User: Here is the target, cellulose synthase from Pseudomonadaceae, or possibly one domain of it: MTSANPIETRSLAYLAKQRGSAQGLPMLQALVGEMFDSAGEHDGCAFMRHVGRRMANELGTPSASTLEALEEAINNQWLGMDWGWVTLTTDGRSLTLTHGAYPGAGGGSSQWQAAMAALLEGLYEAWLVVLGEGAPLRVSCTEQVEMALVFRCHGA

And here is the starting minibinder: MSLKELLDEALEEQKERFKKKGQTEPYLLLELIYVSAKYEDYPGFEEAFEEYEEKLEKAYEEVKEEKEEEN

A model of the two together, with the target as the first chain:
């Protein structure tokens, strides 16, 4: 048996993971704030949508044969990044994505919340366009609720 | 061209796509979302779209069954 205390080992692993996450978010929030102050909200959101599209390309498009499996695949991606969770719902003529616990949810500036909404618009749109094989689909944030953003996929 | 003719054309294109490529429920949904948005203002849309939706789902199931039999 190792001489390491099990509580100490678990605590150090937890703190190491938490420390990495904490180091990234304050700088990103400051960067977004400076960008929005310099470029204005409209141009800042357009830039963030482009960032989201870039992220979607770099992460790769989740693939699944059912909507339930697609939701699971997306959630596995977010779990690995600590980017929260998503639910997919549909009435057969629209697709709604509810994304909770995204970075800085429930905190940060209004600029940060707008930036995250725009980023996820671009990211989900890029994924869904690939899944729809190039159909001109759009994703728009339609609502911010308690610590979640709601998006709707619609035609252009 | 009438809406029914447009959707019949779209259906035949989708049937050929289903035969050549794998199909998924997400793709089926996204196709319906796109078609709905594209034609929602056409006269007779609701009836034509319901018919298209039924035919598209049927075509999807036929291809799915063929692949299961081959495997």
């Amino acid at each position: 048996m190792t001489s390491a205390n099990p509580i100490e080992t678990r605590s150090l692993a937890y703190l190491a993971k938490q420390r990495g996450s904490a180091q990234g978010l304050p700088m990103l929030q400051a960067l977004v704030g400076e960008m929005f102050d310099s470029a204005g909200e409209h141009d800042g959101c357009a830039f963030m949508r482009h960032v989201g599209r870039r992220m979607a390309n770099e992460l790769g498009t989740p693939s699944a044969s059912t909507l339930e499996a697609l939701e699971e695949a997306i959630n596995n991606q977010w779990l690995g990044m600590d980017w929260g969770w998503v639910t997919l719902t549909t009435d057969g003529r629209s697709l709604t994505l509810t994304h909770g616990a995204y970075p800085g949810a429930g905190g940060g500036s209004s600029q940060w919340q707008a930036a995250m909404a725009a980023l996820l618009e671009g990211l989900y749109e890029a994924w869904l366009v690939v899944l729809g094989e190039g159909a001109p689909l759009r994703v728009s944030c339609t609502e911010q609720v308690e610590m979640a953003l709601v998006f709707r996929c619609h035609g252009a | 061209m009438s809406l029914k003719e447009l959707l019949d054309e779209a259906l035949e294109e989708q049937k050929e796509r289903f035969k050549k490529k794998g199909q998924t429920e997400p793709y089926l949904l996204l196709e319906l979302i796109y078609v709905s948005a594209k034609y929602e203002d056409y006269p007779g849309f609701e009836e034509a779209f319901e018919e298209y939706e039924e035919k598209l789902e049927k075509a999807y199931e036929e291809v799915k069954e063929e692949k299961e039999e081959e495997n």

Where do they meet?

Model: The binder's second helix lies across the target's L67, L70, L95, L128, L131 and L137. Its first helix forms salt bridges with the target's E133, and its third with R93. Throughout, residues numbered below 60 are the binder's and the rest are the target's. All structures and binding outcomes here are computed predictions, not measurements.

User: I33 rests against the target's R93, S94, L95 and H154, and E46 pairs with R93. Can I order I33→Q with E46→Q without losing binding?

Model: No, predicted binding drops sharply, and the model cannot place the binder reliably. Losing a hydrophobic anchor or a charge pair could be responsible. The starting design remains the current lead.

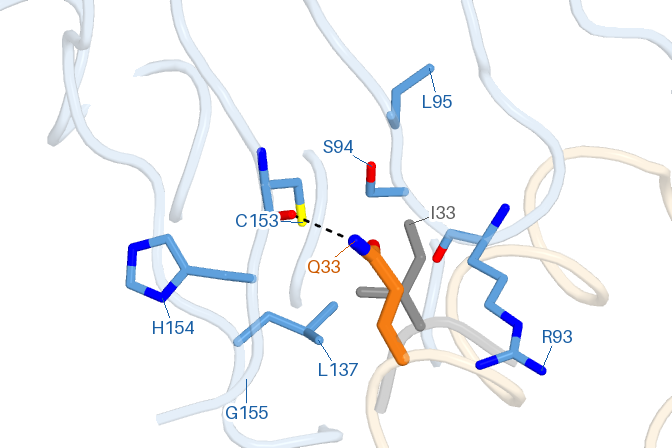
I33→Q near R93, L95 and H154, with the old side chain gray, the new one orange and target residues blue. Here and below, any dashes link polar atoms that lie close in one sampled model; the description keeps to bonds found in a majority of the models.

User: E25 hydrogen-bonds to the backbone of S65 and L67, and P26 touches T66 and L70. What do E25→L and P26→A do to affinity?

Model: They greatly reduce predicted affinity and are dropped. No dependable complex emerges, so any explanation is tentative, but leucine cannot make side-chain hydrogen bonds and alanine lacks proline's rigidity.

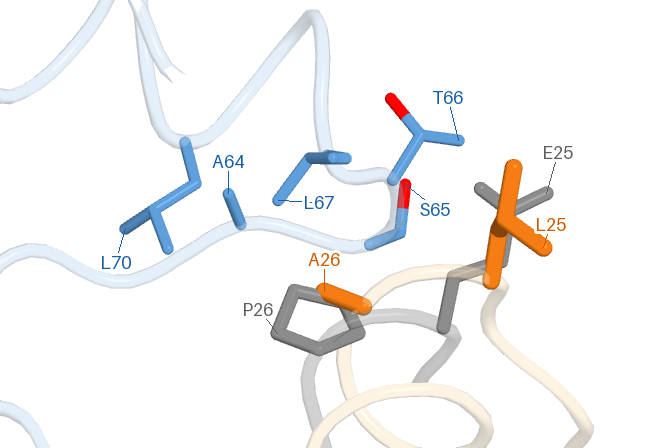
E25→L and P26→A beside S65, T66, L67 and L70.

User: Y34 lies against A135 and P136. True or false: Y34→A strengthens binding.

Model: True, predicted binding improves, making this the current lead. A34 still touches P136, and I33 now reaches L137. Removing the bulky ring may let the helix settle better.

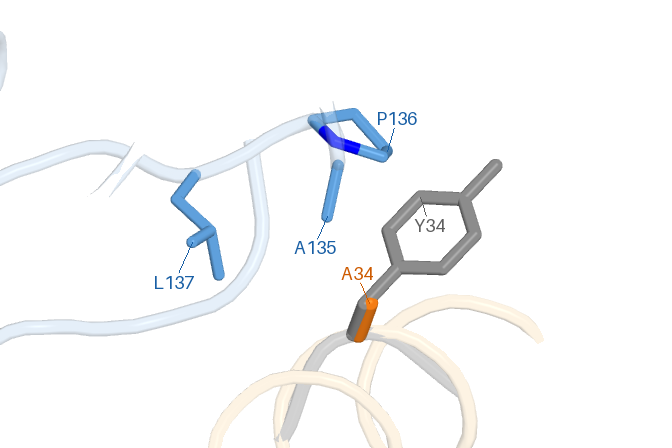
Y34→A beside A135, P136 and L137.

User: S36 grazes R93, and E53 has no lasting target contact. Is it safe to order S36→H with E53→R?

Model: Yes, binding is expected to hold steady, so the current lead stays. H36 hydrogen-bonds to R93, but I33 loses L95, and R53 finds no partner.

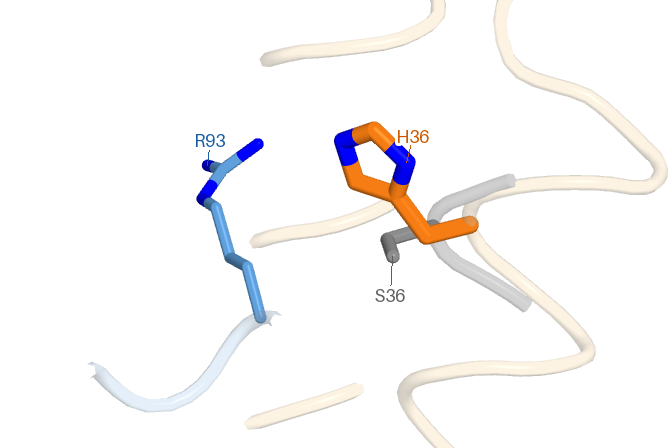
S36→H beside R93.

User: What does S36→Y, at that same light contact with R93, do to affinity?

Model: It lowers predicted affinity and is not kept. Y36 leans on R93 without a hydrogen bond. The larger ring may fit poorly, though the contacts do not show why.

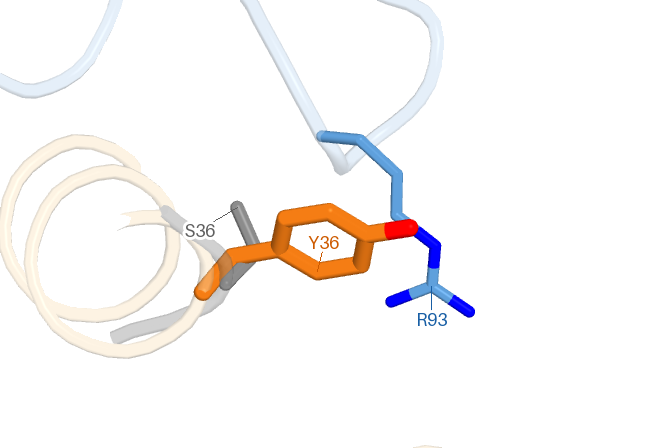
S36→Y beside R93.

User: True or false: S36→H alone, replacing the serine next to R93, strengthens binding.

Model: False; predicted binding is essentially unchanged, and serine stays. The hydrogen bond to R93 returns, but perhaps only replaces bonds to water.

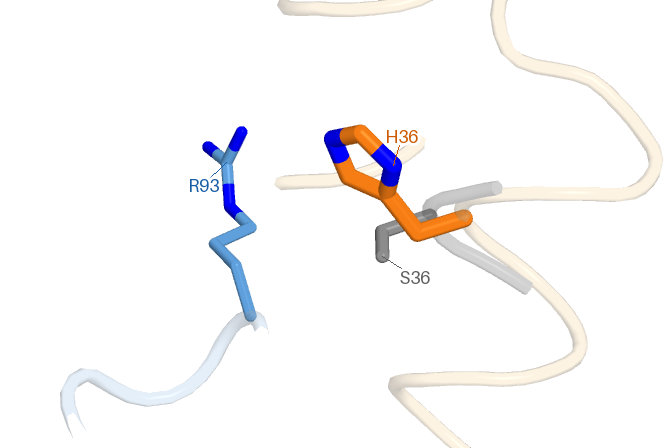
S36→H alone, with R93.

User: P26 touches T66 and L70, and A37 touches G155. Can I order P26→N with A37→I and keep binding?

Model: No, predicted binding falls steeply, with no trustworthy placement, and both are discarded. Asparagine may suit L70 poorly, or isoleucine may crowd G155.

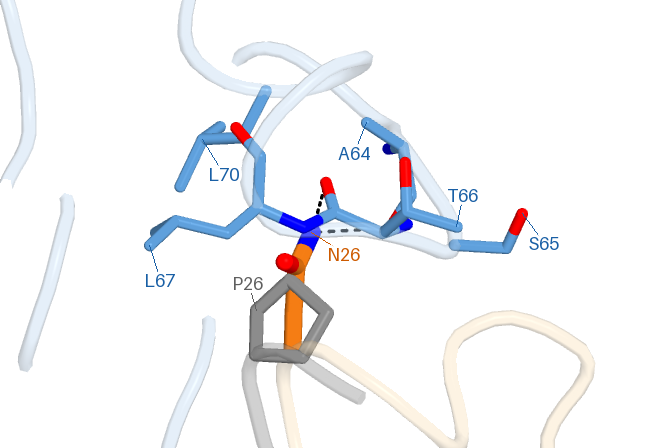
P26→N near T66, L67 and L70.

User: Again A37 meets G155, while E53 has no steady partner. How do A37→G and E53→R affect affinity?

Model: They raise predicted affinity, and both enter the current lead. G37 only brushes G155, R53 stays unpaired, and L29 loses L95, so the contacts do not explain the gain. E53→R showed no benefit alongside S36→H, which hints at glycine, but neither is tested alone.

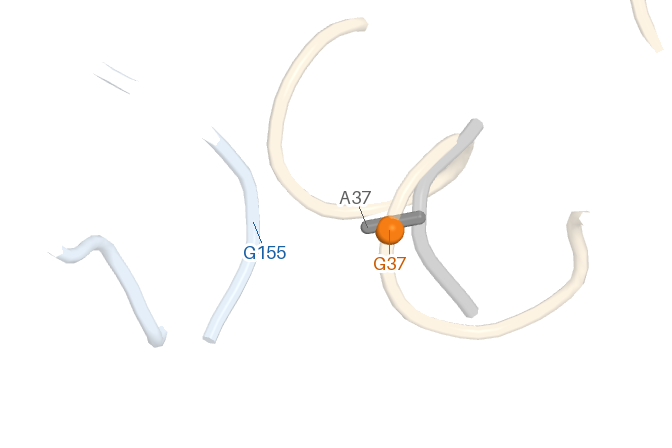
A37→G beside G155.

User: R17 forms a salt bridge with E133, and T24 touches A64 and S65. True or false: R17→M with T24→S strengthens binding.

Model: False; computed binding hardly moves, and the current lead stands. Both new residues only skim their partners, suggesting the original contacts are dispensable.

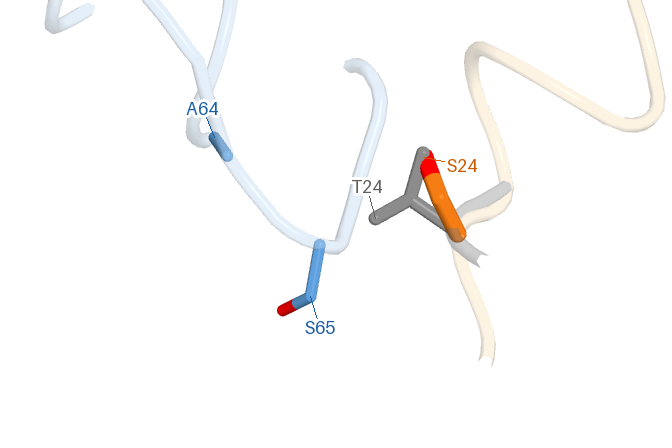
T24→S beside A64 and S65.

User: P26 meets T66 and L70, while I33 nestles among R93, S94, L95, L137 and H154. Can I safely order P26→H with I33→Y?

Model: No, modelled binding is far weaker, so neither is kept. H26 hydrogen-bonds to A64's backbone and Y33 to T90, but position 33 loses L137 and L29 loses G92. The larger rings may disturb the hydrophobic fit.

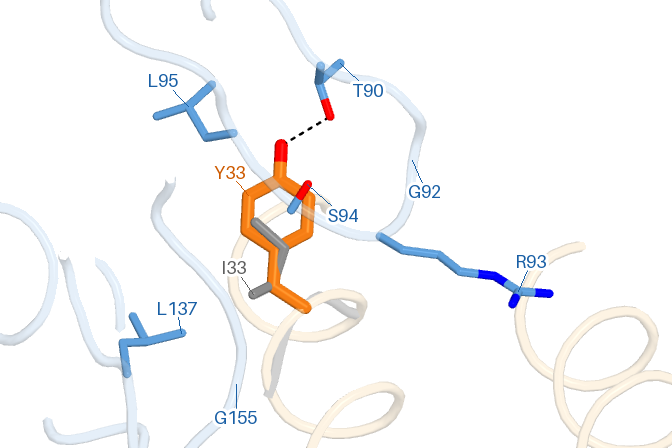
I33→Y among T90, R93, L95, L137 and G155.

User: K4 has no steady target contact, and Q23 hydrogen-bonds to E133. What do K4→E and Q23→P do to affinity?

Model: They increase predicted affinity, and this variant becomes the current lead. Neither new residue holds a target contact, but P26 gains S65. Proline may stiffen the loop before the second helix, though K4→E could also contribute.

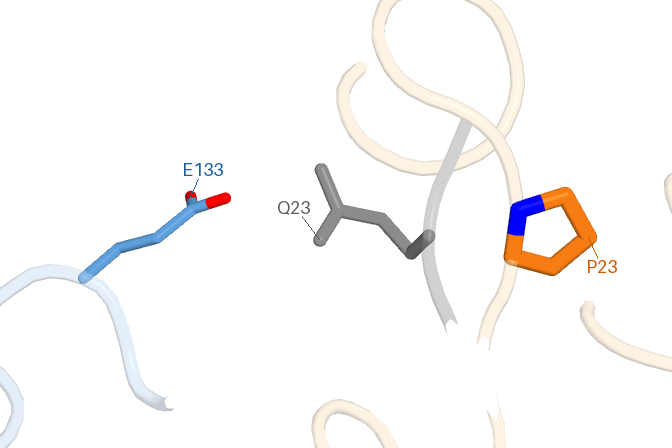
Q23→P near E133.

User: Q14 has no regular target partner, and P26 touches S65, T66, L67 and L70. True or false: Q14→S with P26→L strengthens binding.

Model: False; predicted binding weakens, and both are dropped. L26 also reaches A64 and L131, but E25 loses its bond to L67, L30 loses L128, and R17 loses its salt bridge. Leucine may displace its neighbours, though its effect is not isolated.

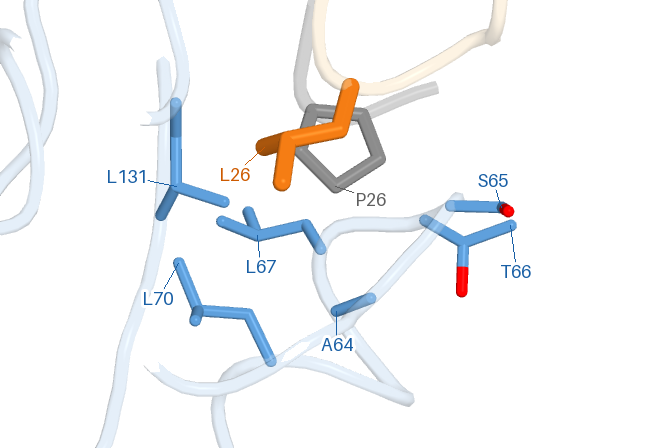
P26→L among A64, S65, L67, L70 and L131.

User: A34 rests on P136 and S36 on R93. Can I order A34→P with S36→T without a loss?

Model: No, expected binding drops heavily, and the current lead stays. P34 adds L137, but T36 scarcely reaches R93, and I33 loses R93 and L95. A proline within the helix probably distorts it.

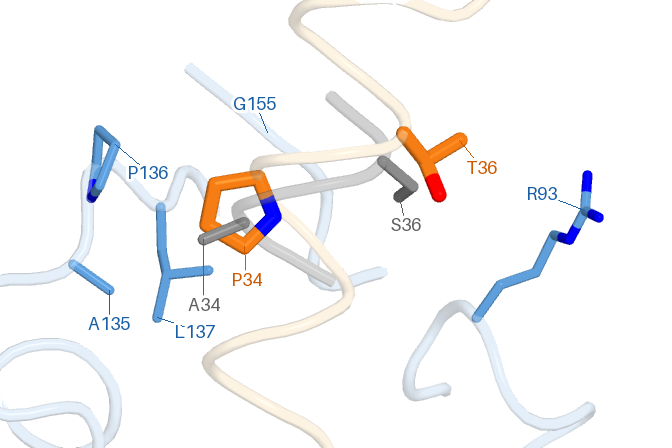
A34→P and S36→T near P136, L137 and R93.

User: E25 bonds to the backbone of S65 and L67, and L29 touches L67, T90, G92 and L95. What happens to affinity with E25→Q and L29→V?

Model: Predicted affinity stays about level, so neither is adopted. Q25 keeps glutamate's contacts, suggesting that reach and hydrogen bonding matter more than charge. V29 retains only L67, at little apparent cost.

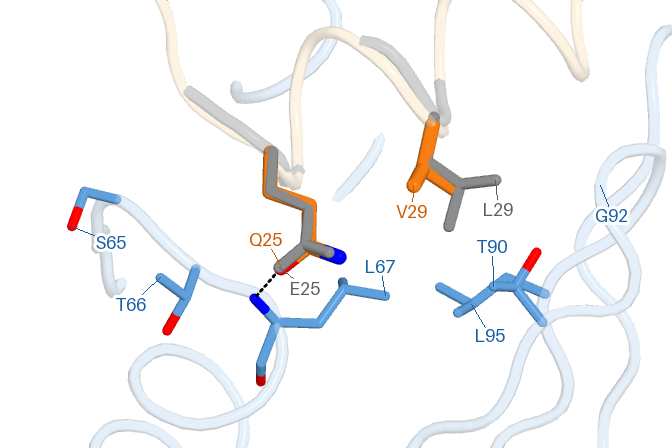
E25→Q and L29→V near S65, L67, T90 and L95.

User: R17 pairs with E133, and E25 holds S65, T66 and L67. True or false: R17→M with E25→P strengthens binding.

Model: False; predicted binding is much weaker, and the pair is discarded. M17 just grazes E133, P25 loses glutamate's hydrogen bonds, and P26 loses L70. R17→M was tolerated earlier, so P25 is the likelier cause.

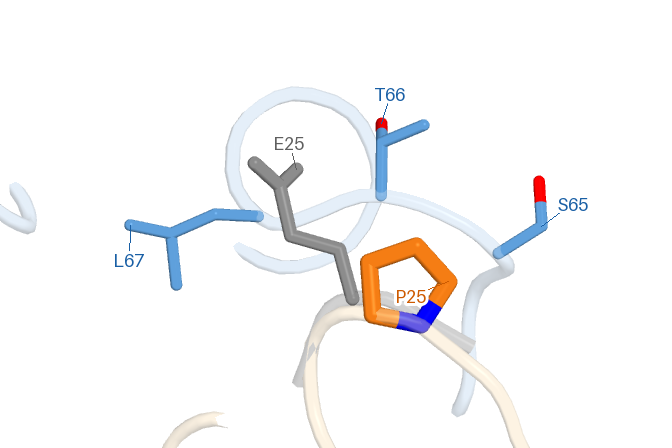
E25→P beside S65, T66 and L67.

User: With E25 on that same stretch and S36 against R93, can I order E25→N with S36→Y and retain binding?

Model: No, predicted binding declines, so the current lead is unchanged. N25 keeps the S65 backbone bond but seems too short for L67. Y36 touches R93, and E50 gains a salt bridge there. S36→Y was unfavorable alone, so asparagine's share is unclear.

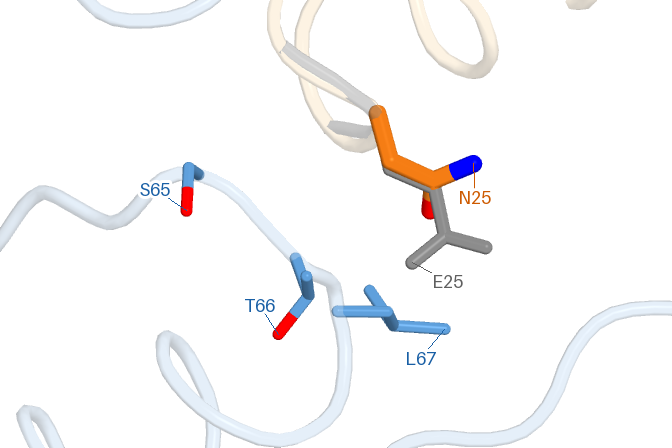
E25→N beside S65, T66 and L67.

User: E46 forms a salt bridge with R93. What does E46→L do to affinity?

Model: It leaves predicted affinity about the same and is not carried forward. L46 hardly touches R93, while S36 gains a hydrogen bond to it. The bridge looks dispensable, pointing to I33→Q as the likelier problem in the first variant.

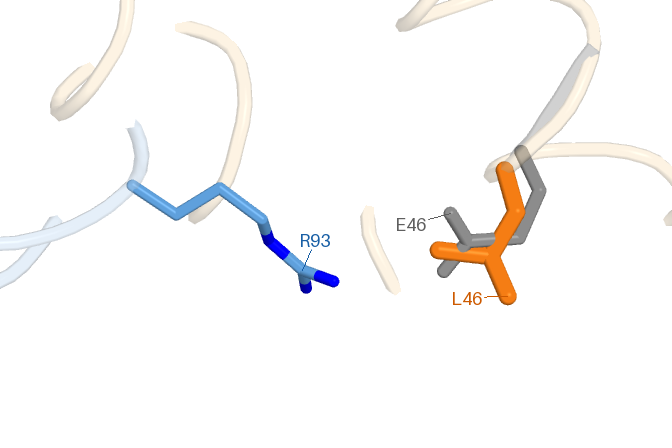
E46→L beside R93.

User: Which design comes out best, and what does this target want?

Model: The best carries K4→E, Q23→P, Y34→A, A37→G and E53→R: MSLEELLDEALEEQKERFKKKGPTEPYLLLELIAVSGKYEDYPGFEEAFEEYREKLEKAYEEVKEEKEEEN

It is predicted to bind far better than the starting design, with a confidently modelled interface.

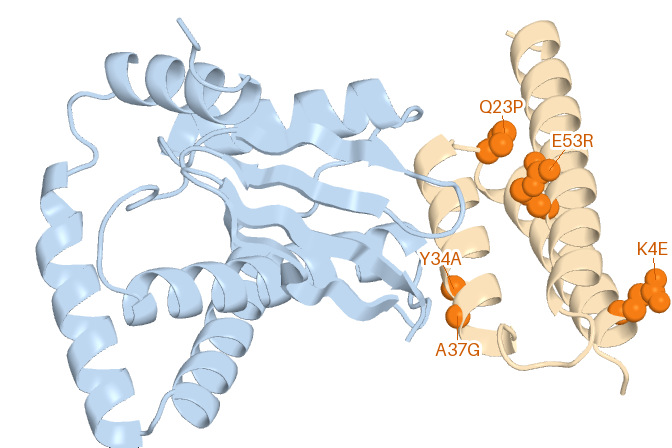
The final complex, with the target pale blue, the binder pale orange and side chains that differ from the start as orange spheres.

The predictions favor an intact second helix with a snug hydrophobic face: I33 against the target's L95 and L137, L30 against L128 and L131, and P26 against T66 and L70. Y27 covers G132 and E133, though it and L30 are never varied. Position 25 seems to need glutamate or glutamine to reach L67's backbone, while 29 tolerates leucine or valine. Small residues are favored at 34, probably at 37, and serine suffices at 36. Proline at 23 may help, and the salt bridges from R17 and E46 appear optional.

The predictions argue against tyrosine at 36 and, from paired replacements, against proline at 25 or 34, glutamine or tyrosine at 33, and replacing P26.